The starting design was a helical minibinder of 85 residues, modelled with its first and third helices lying against FlgN, a flagellar protein from Simkania.

Target sequence: MSTQKKRQDSRKYDELQALLKQEINLCHEILSQMSQQEYLMLIGELEMRMQLDIDLKPLVKQFNTLEKKRNILTEELLHLAPLHSTLADLLDPIDETDAETMILLEKHQTLVKKIADQKERNNSLQKMIQKEGTLDPMSPALRSHMIYDSKSQKPLLITIDYPNKMN

Starting binder: DDDDDDDDDEAFRRELQKQIFLRQYENLAEFLEEEDDDELLAELDEIAEKLLEAFDEGDVEEIQELHEEFAEFFREFYERRRQKK

The two are predicted to dock like this:
């Protein structure tokens, strides 16, 4: 058990948790904005939908900046570990602080997957609007869109122009 | 008037709007739970309750009014967050 090594790195692990919490907060806001875009497309408010693309740009930029900082920090932590170690290899699930870090990592991954899924749903709706000029409730494509969402709830891995570490 | 397909189209449109609203509601509620913002979560829950009831009743005018209320809640929520930094 390497408890003394973790104590010497405790400030870096605290910084890792802080970055993860900030990224999670941004993911929630990004996902909420993208879900609002889907809602606006379905009710025909296409101009308001497009305004949210403008609002999303600074959020994605901020997320990318935080992710770069977290990647640098992760490399620093892994530099002190045996070769081929992952960040998960450095965490002890019995330790209370490390267990919290593991929860944050899982939440982060889940939210990134939800964002990718939402982006795919938004792209599908936008293609229908571009092709048909509107969303037709009798369209097989629109009905299929809702069937996928109801049945699977599975994330789709689609980037939104930020570093894709989950690939 | 044996060919009343308009009622089926409106029912499908209502269900589609309801399902997308539920997803948006779930995303916002999760966000507000992470922030421990019980007061804003209660406001969201109240709007959602009214809107879901309007969907179930098929009250098109009430749905229109409530989705505007929801859009205003959404805009005000994110404006406040930007000011807090």
């Amino acid at each position: 058990m390497s408890t003394q090594k973790k104590r010497q790195d405790s400030r870096k692990y605290d910084e890792l948790q802080a970055l993860l919490k900030q990224e999670i907060n941004l993911c929630h806001e990004i996902l909420s904005q993208m879900s609002q875009q889907e809602y606006l497309m379905l009710i025909g408010e296409l101009e308001m939908r497009m305004q949210l693309d403008i609002d999303l740009k600074p959020l994605v930029k901020q997320f990318n900046t935080l992710e770069k900082k977290r990647n640098i920090l992760t490399e620093e932590l892994l530099h002190l570990a045996p070769l081929h170690s992952t960040l998960a290899d450095l965490l002890d699930p019995i330790d209370e602080t490390d267990a919290e870090t593991m929860i944050l990592l899982e939440k982060h991954q889940t939210l990134v997957k939800k964002i990718a899924d939402q982006k795919e749903r938004n792209n599908s709706l936008q293609k229908m609007i571009q092709k048909e000029g509107t969303l037709d409730p009798m369209s097989p494509a629109l009905r299929s869109h809702m069937i996928y969402d109801s049945k699977s709830q599975k994330p789709l891995l689609i980037t939104i122009d930020y570093p894709n570490k989950m690939n | 008037d044996d060919d009343d397909d308009d009622d089926d189209d409106e029912a499908f449109r209502r269900e589609l709007q309801k399902q997308i609203f539920l997803r948006q509601y779930e995303n916002l509620a999760e966000f507000l739970e992470e922030e421990d913002d019980d007061e804003l979560l209660a406001e969201l829950d109240e709007i959602a309750e009214k809107l879901l009831e309007a969907f179930d009743e098929g009250d098109v005018e009430e749905i229109q009014e409530l989705h505007e209320e929801f859009a205003e809640f959404f805009r005000e929520f994110y404006e406040r967050r930007r000011q807090k930094k």

Binder helix 1 ran from a hydrophobic patch around target P137 and M146, past Y39 and L42, to H28. Helix 3 lay alongside it, reaching target Y39, Q36 and E29. All structures here were computed, and every verdict on binding is a prediction from those models, not a measurement. Each candidate was built on the best design so far, called the baseline.

The first candidate, R23D/E30F/R81N, was predicted to impair binding severely. Binder R23 had rested against the like-charged target R121, E30 had formed a salt bridge with target K114, and R81 had bonded to target N25 and E29. Losing those polar links may have hurt, but the candidate could not be placed reliably, and no single substitution can be blamed.

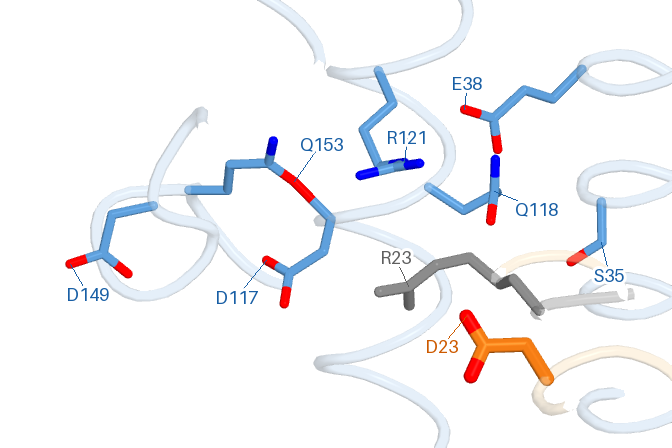
R23D near target E38, D117 and R121, with the old side chain gray, the new one orange and target residues blue. Throughout, dashed lines are the polar contacts of just the one model drawn; a bond that most other predictions lack is treated as absent in the text.

E30K alone was also predicted to impair binding sharply. It put a positive charge where glutamate had touched target H28 and paired with K114. Repulsion from K114 and nearby K107 is a reasonable inference, though there was no dependable model to check it against.

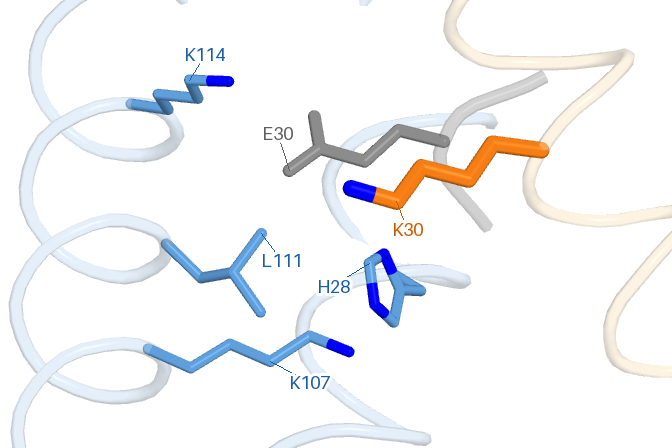
E30K beside target H28, K107 and K114.

For F21Q/N27K/Y78F, the prediction was greatly impaired binding. Binder F21 had only grazed target Y39, while N27 and Y78 had hydrogen-bonded to target S35 and S32. Phenylalanine lacks tyrosine's hydroxyl and lysine adds length and charge, but the new complex was too uncertain to show what mattered.

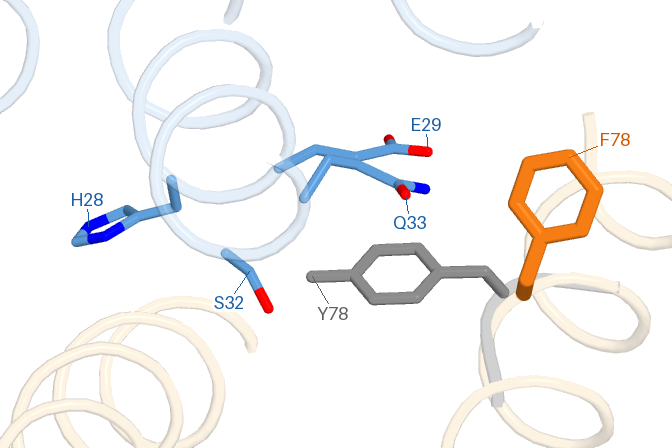
Y78F, laid onto the earlier design's pose, near target H28, E29 and S32.

I20L/F74H was predicted to impair binding by a wide margin. Binder I20 had nestled among target E38, Y39, L42 and M146, and F74 had covered target S32, Q33 and Q36. A reshaped aliphatic side chain and a smaller, more polar ring may have disturbed this central packing, although no trustworthy arrangement emerged.

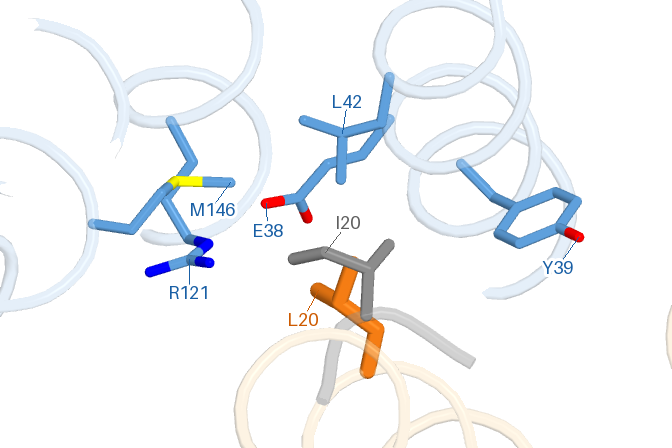
I20L among target E38, Y39, L42 and M146.

N27L left predicted binding about the same. Asparagine had touched target L31 and hydrogen-bonded to S35, whereas leucine merely brushed S35. The salt bridges from binder R81 and R82 also disappeared, suggesting that these polar links contributed little here.

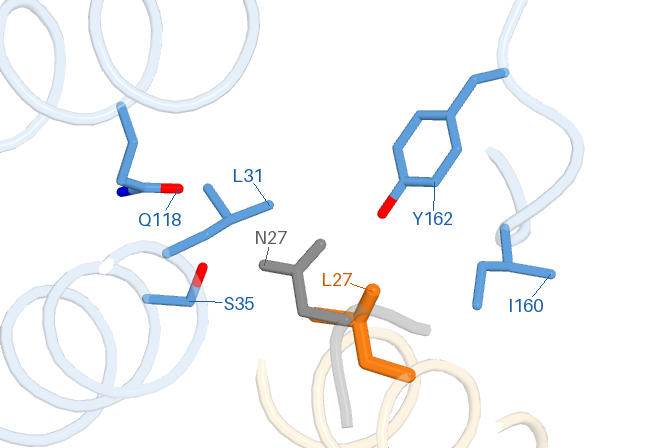
N27L next to target L31, S35 and Q118.

F12Y made no real difference to predicted binding either. The hydroxyl-bearing ring stayed against target R143 but left P137. Elsewhere, binder F70 lost target Y39 and R82 lost its salt bridge to target D55, at no evident cost.

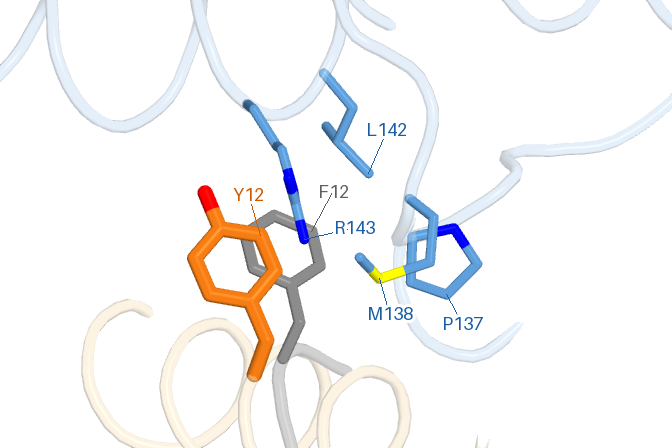
F12Y near target P137, L142 and R143.

With I20L/Y78W, predicted binding again held level. Leucine kept target E38 and L42 but lost Y39 and M146, and tryptophan lay against target H28 and E29 without the old bond to S32. The binder shifted, with F12 reaching target M146 and N27 bonding to target K114 instead of S35. I20L was therefore tolerable in this pairing, which casts suspicion on F74H in the earlier one.

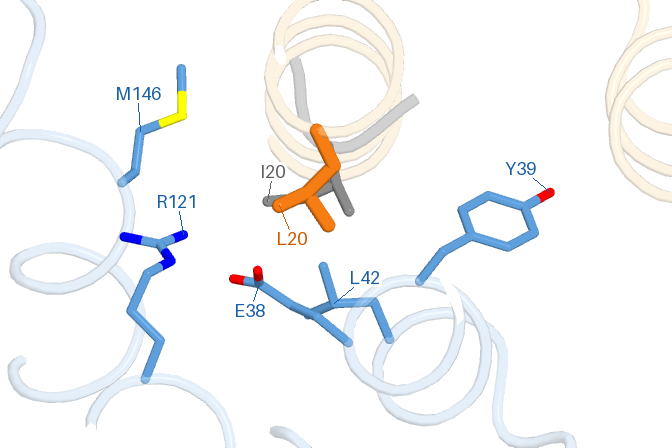
I20L with target E38, Y39, L42 and R121.

F21R/F70E/Y78M was predicted to impair binding. Both binder phenylalanines had been next to target Y39, F21 only loosely, and Y78 had contacted target E29 and S32. Charged groups may be poor replacements around the Y39 ring, but this candidate's placement was unresolved.

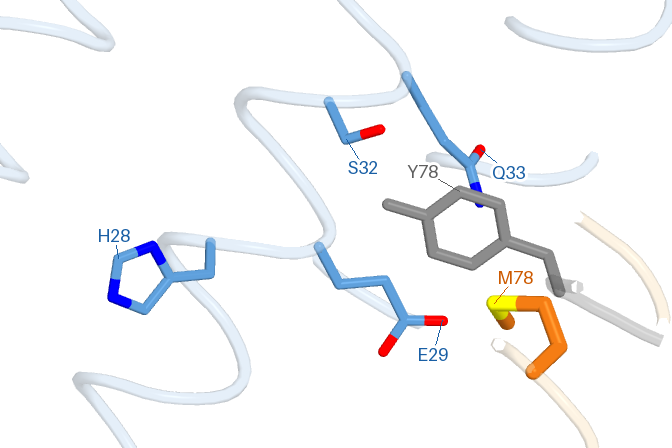
Y78M near target E29, S32 and Q33.

R13Y/Q19K/F74R likewise impaired predicted binding. Binder R13 and Q19 had touched target P137 and M146, respectively, and F74 had lain along the target helix at S32, Q33 and Q36. Burying a charge there could be costly, though with no reliable complex and several substitutions, that remains a guess.

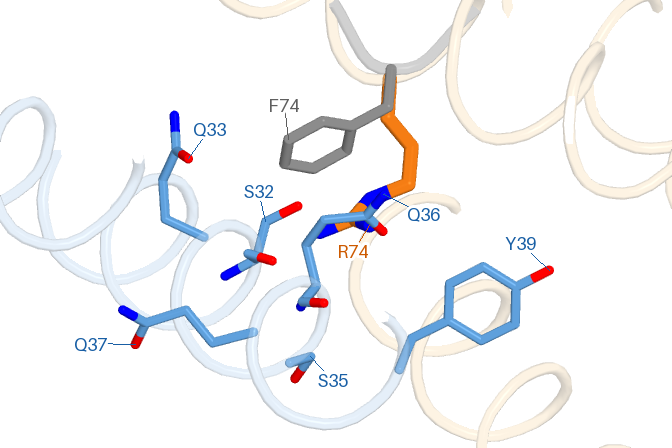
F74R, laid onto the earlier design's pose, beside target S32, Q33 and Q36.

Q24V/E30M had little effect on predicted binding, so the starting design remained the baseline. Valine gave up hydrogen bonds to target Q36 and the S32 backbone, but stayed against S35 and Q36 and reached Y39. Methionine kept target H28 without the K114 salt bridge. This hints that E30K had suffered more from adding a positive charge than from losing the bridge.

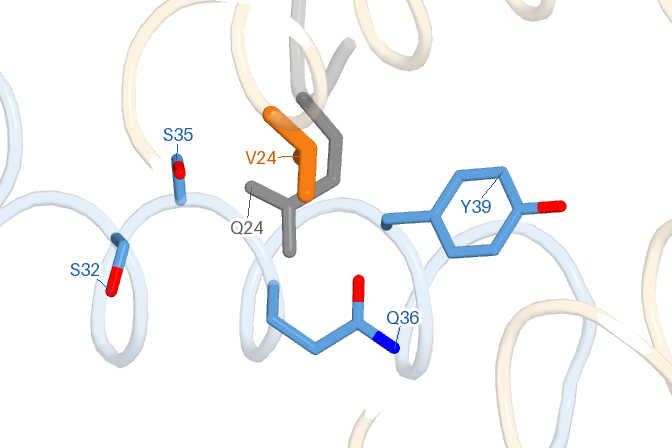
Q24V facing target S32, S35, Q36 and Y39.

Q19R/F21L was predicted to improve binding and became the baseline. Arginine touched target M146 as glutamine had, while leucine settled against target Y39, which phenylalanine had hardly reached. The binder moved, bringing its Q17 onto Y39 too. Binder Q24 and N27 lost their earlier hydrogen bonds, and Q24 found the backbone of target S35. A closer fit around Y39 plausibly explains the gain, but neither substitution was tested alone.

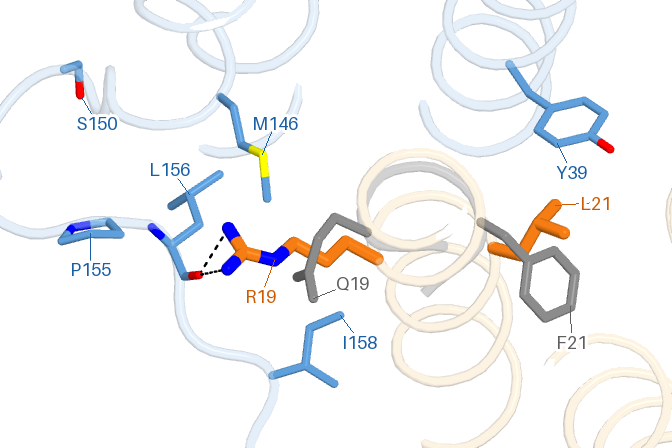
Q19R and F21L with target Y39 and M146.

Adding Q24M/H67Q/Y78L was predicted to improve binding further, and all three were carried forward. Methionine spanned target S35, Q36 and Y39 in place of glutamine's backbone bond. Binder Q67 hydrogen-bonded to Y39, which histidine had simply touched, and L78 met target Q33 and L52 rather than H28 and E29. As the binder shifted again, F74 gained target Y39, Q17 left it, and E30 lost its salt bridge. The new nonpolar contacts probably helped, though the credit belongs to the set.

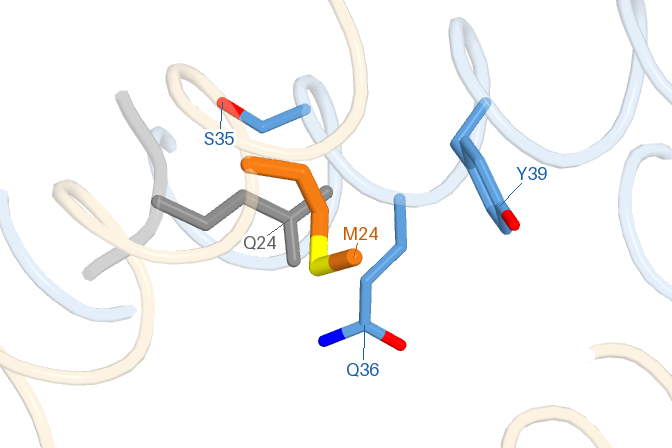
Q24M against target S35, Q36 and Y39.

On this baseline, F31Y was predicted to impair binding. Either ring lay against target H28 and E29, so the local contacts do not explain the result. Farther away, binder F74 lost target Y39, perhaps because accommodating the hydroxyl disturbed the fit.

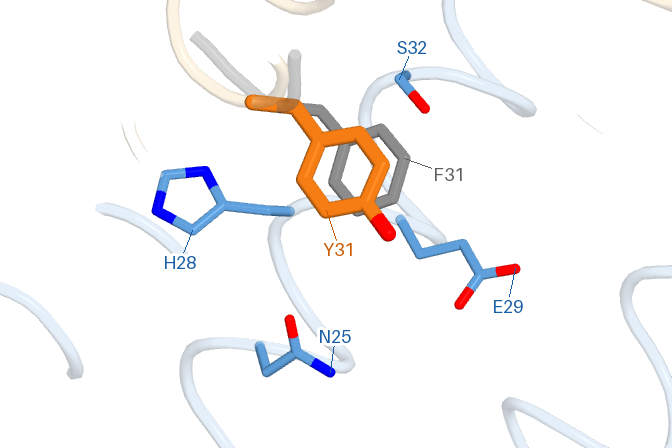
F31Y beside target N25, H28, E29 and S32.

K85R improved predicted binding and joined the baseline. At the binder's C-terminal tip, lysine had hydrogen-bonded to target Q62, whereas arginine formed a salt bridge with target E29. Since both are positive, the benefit likely came from arginine's reach and its flat guanidinium group, which pairs well with a carboxylate.

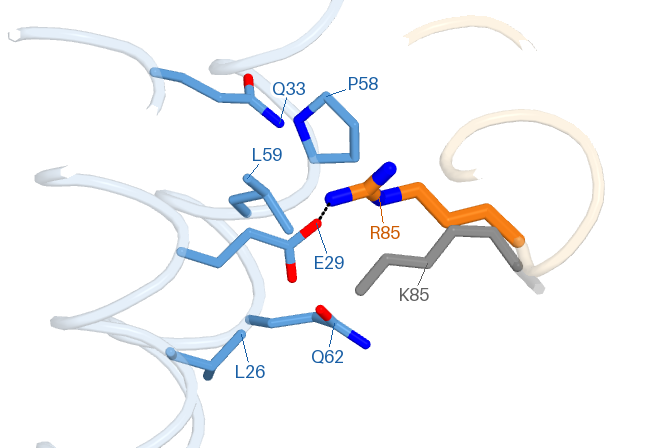
K85R near target E29, Q33 and Q62.

The prediction for I20E was impaired binding. Isoleucine had fitted against target E38, Y39 and L42. Glutamate gained target M146 and a salt bridge with R121, but lost Y39 and brought its negative charge close to E38. The new bridge apparently could not pay for the repulsion and for putting a charge into a partly hydrophobic site.

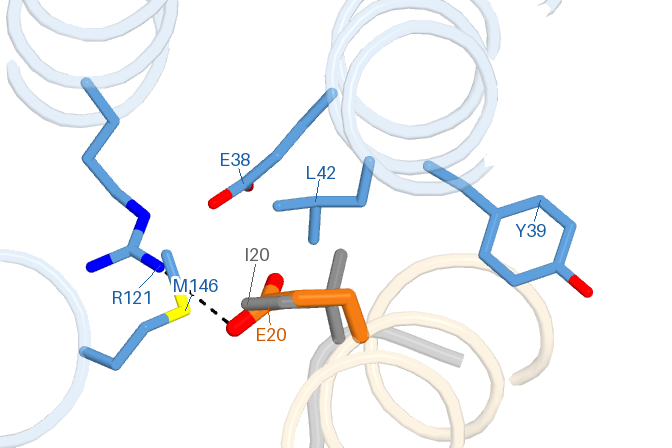
I20E among target E38, Y39, L42 and R121.

F12P left predicted binding essentially unchanged and was not kept. Phenylalanine had touched target P137, L142, R143 and M146, while proline made no lasting contact, and binder D9 lost its links to target M138 and R143. Proline also tends to disrupt helices, so the contacts leave this tolerance unexplained, unless this end of the interface contributed little.

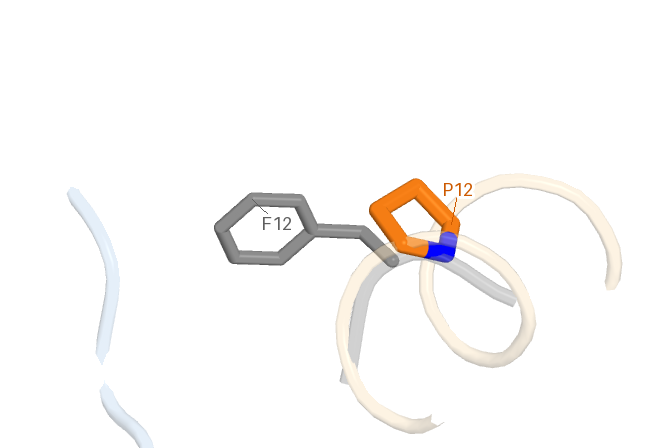
F12P, with the old binder laid onto the new pose and no target residue close enough to draw.

F12V/E34A/R82Q was predicted to impair binding. Valine lost the ring's contacts, alanine gave up a faint touch on target H28 and K107, and glutamine reduced the salt bridge with target D55 to a hydrogen bond. Binder D9 also lost its bridge to target R143, and L16 lost target L42. Because F12P had been tolerated, the missing charge at position 82 is a plausible cause, though it was never isolated.

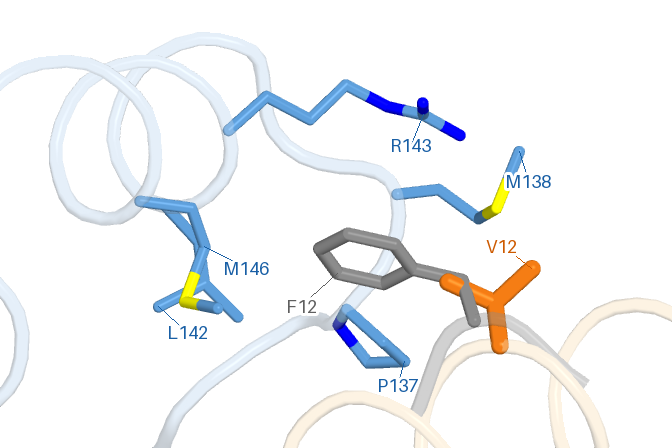
F12V near target P137, L142, R143 and M146.

The best design overall carried Q19R/F21L/Q24M/H67Q/Y78L/K85R. It was predicted to bind far better than the start, with a confidently modelled interface.

Final binder: DDDDDDDDDEAFRRELQKRILLRMYENLAEFLEEEDDDELLAELDEIAEKLLEAFDEGDVEEIQELQEEFAEFFREFLERRRQKR

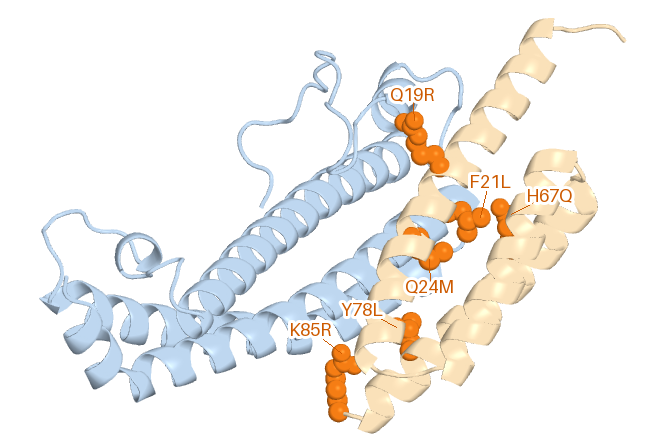
The final complex, with the target pale blue, the binder pale orange and side chains that differ from the start as orange spheres.

Against FlgN, the predictions favor a mostly nonpolar centre around target Y39 and Q36. Binder I20, L21, M24 and F74 supplied it, with Q67 offering a hydrogen bond to Y39 and L78 extending the packing to target Q33 and L52. Several of these arrived together, so they are best treated as a set. Toward the edge, the models prefer phenylalanine over tyrosine at binder position 31, and arginine facing the target's acidic residues: R85 for E29 and, less certainly, R81 for E29 and R82 for D55.

The predictions argue against a negative charge at binder position 20 and a positive one at position 30, and more tentatively against polar or charged replacements for F74. They leave more freedom at position 12, and the original hydrogen bonds from binder Q24, N27 and Y78 appeared dispensable.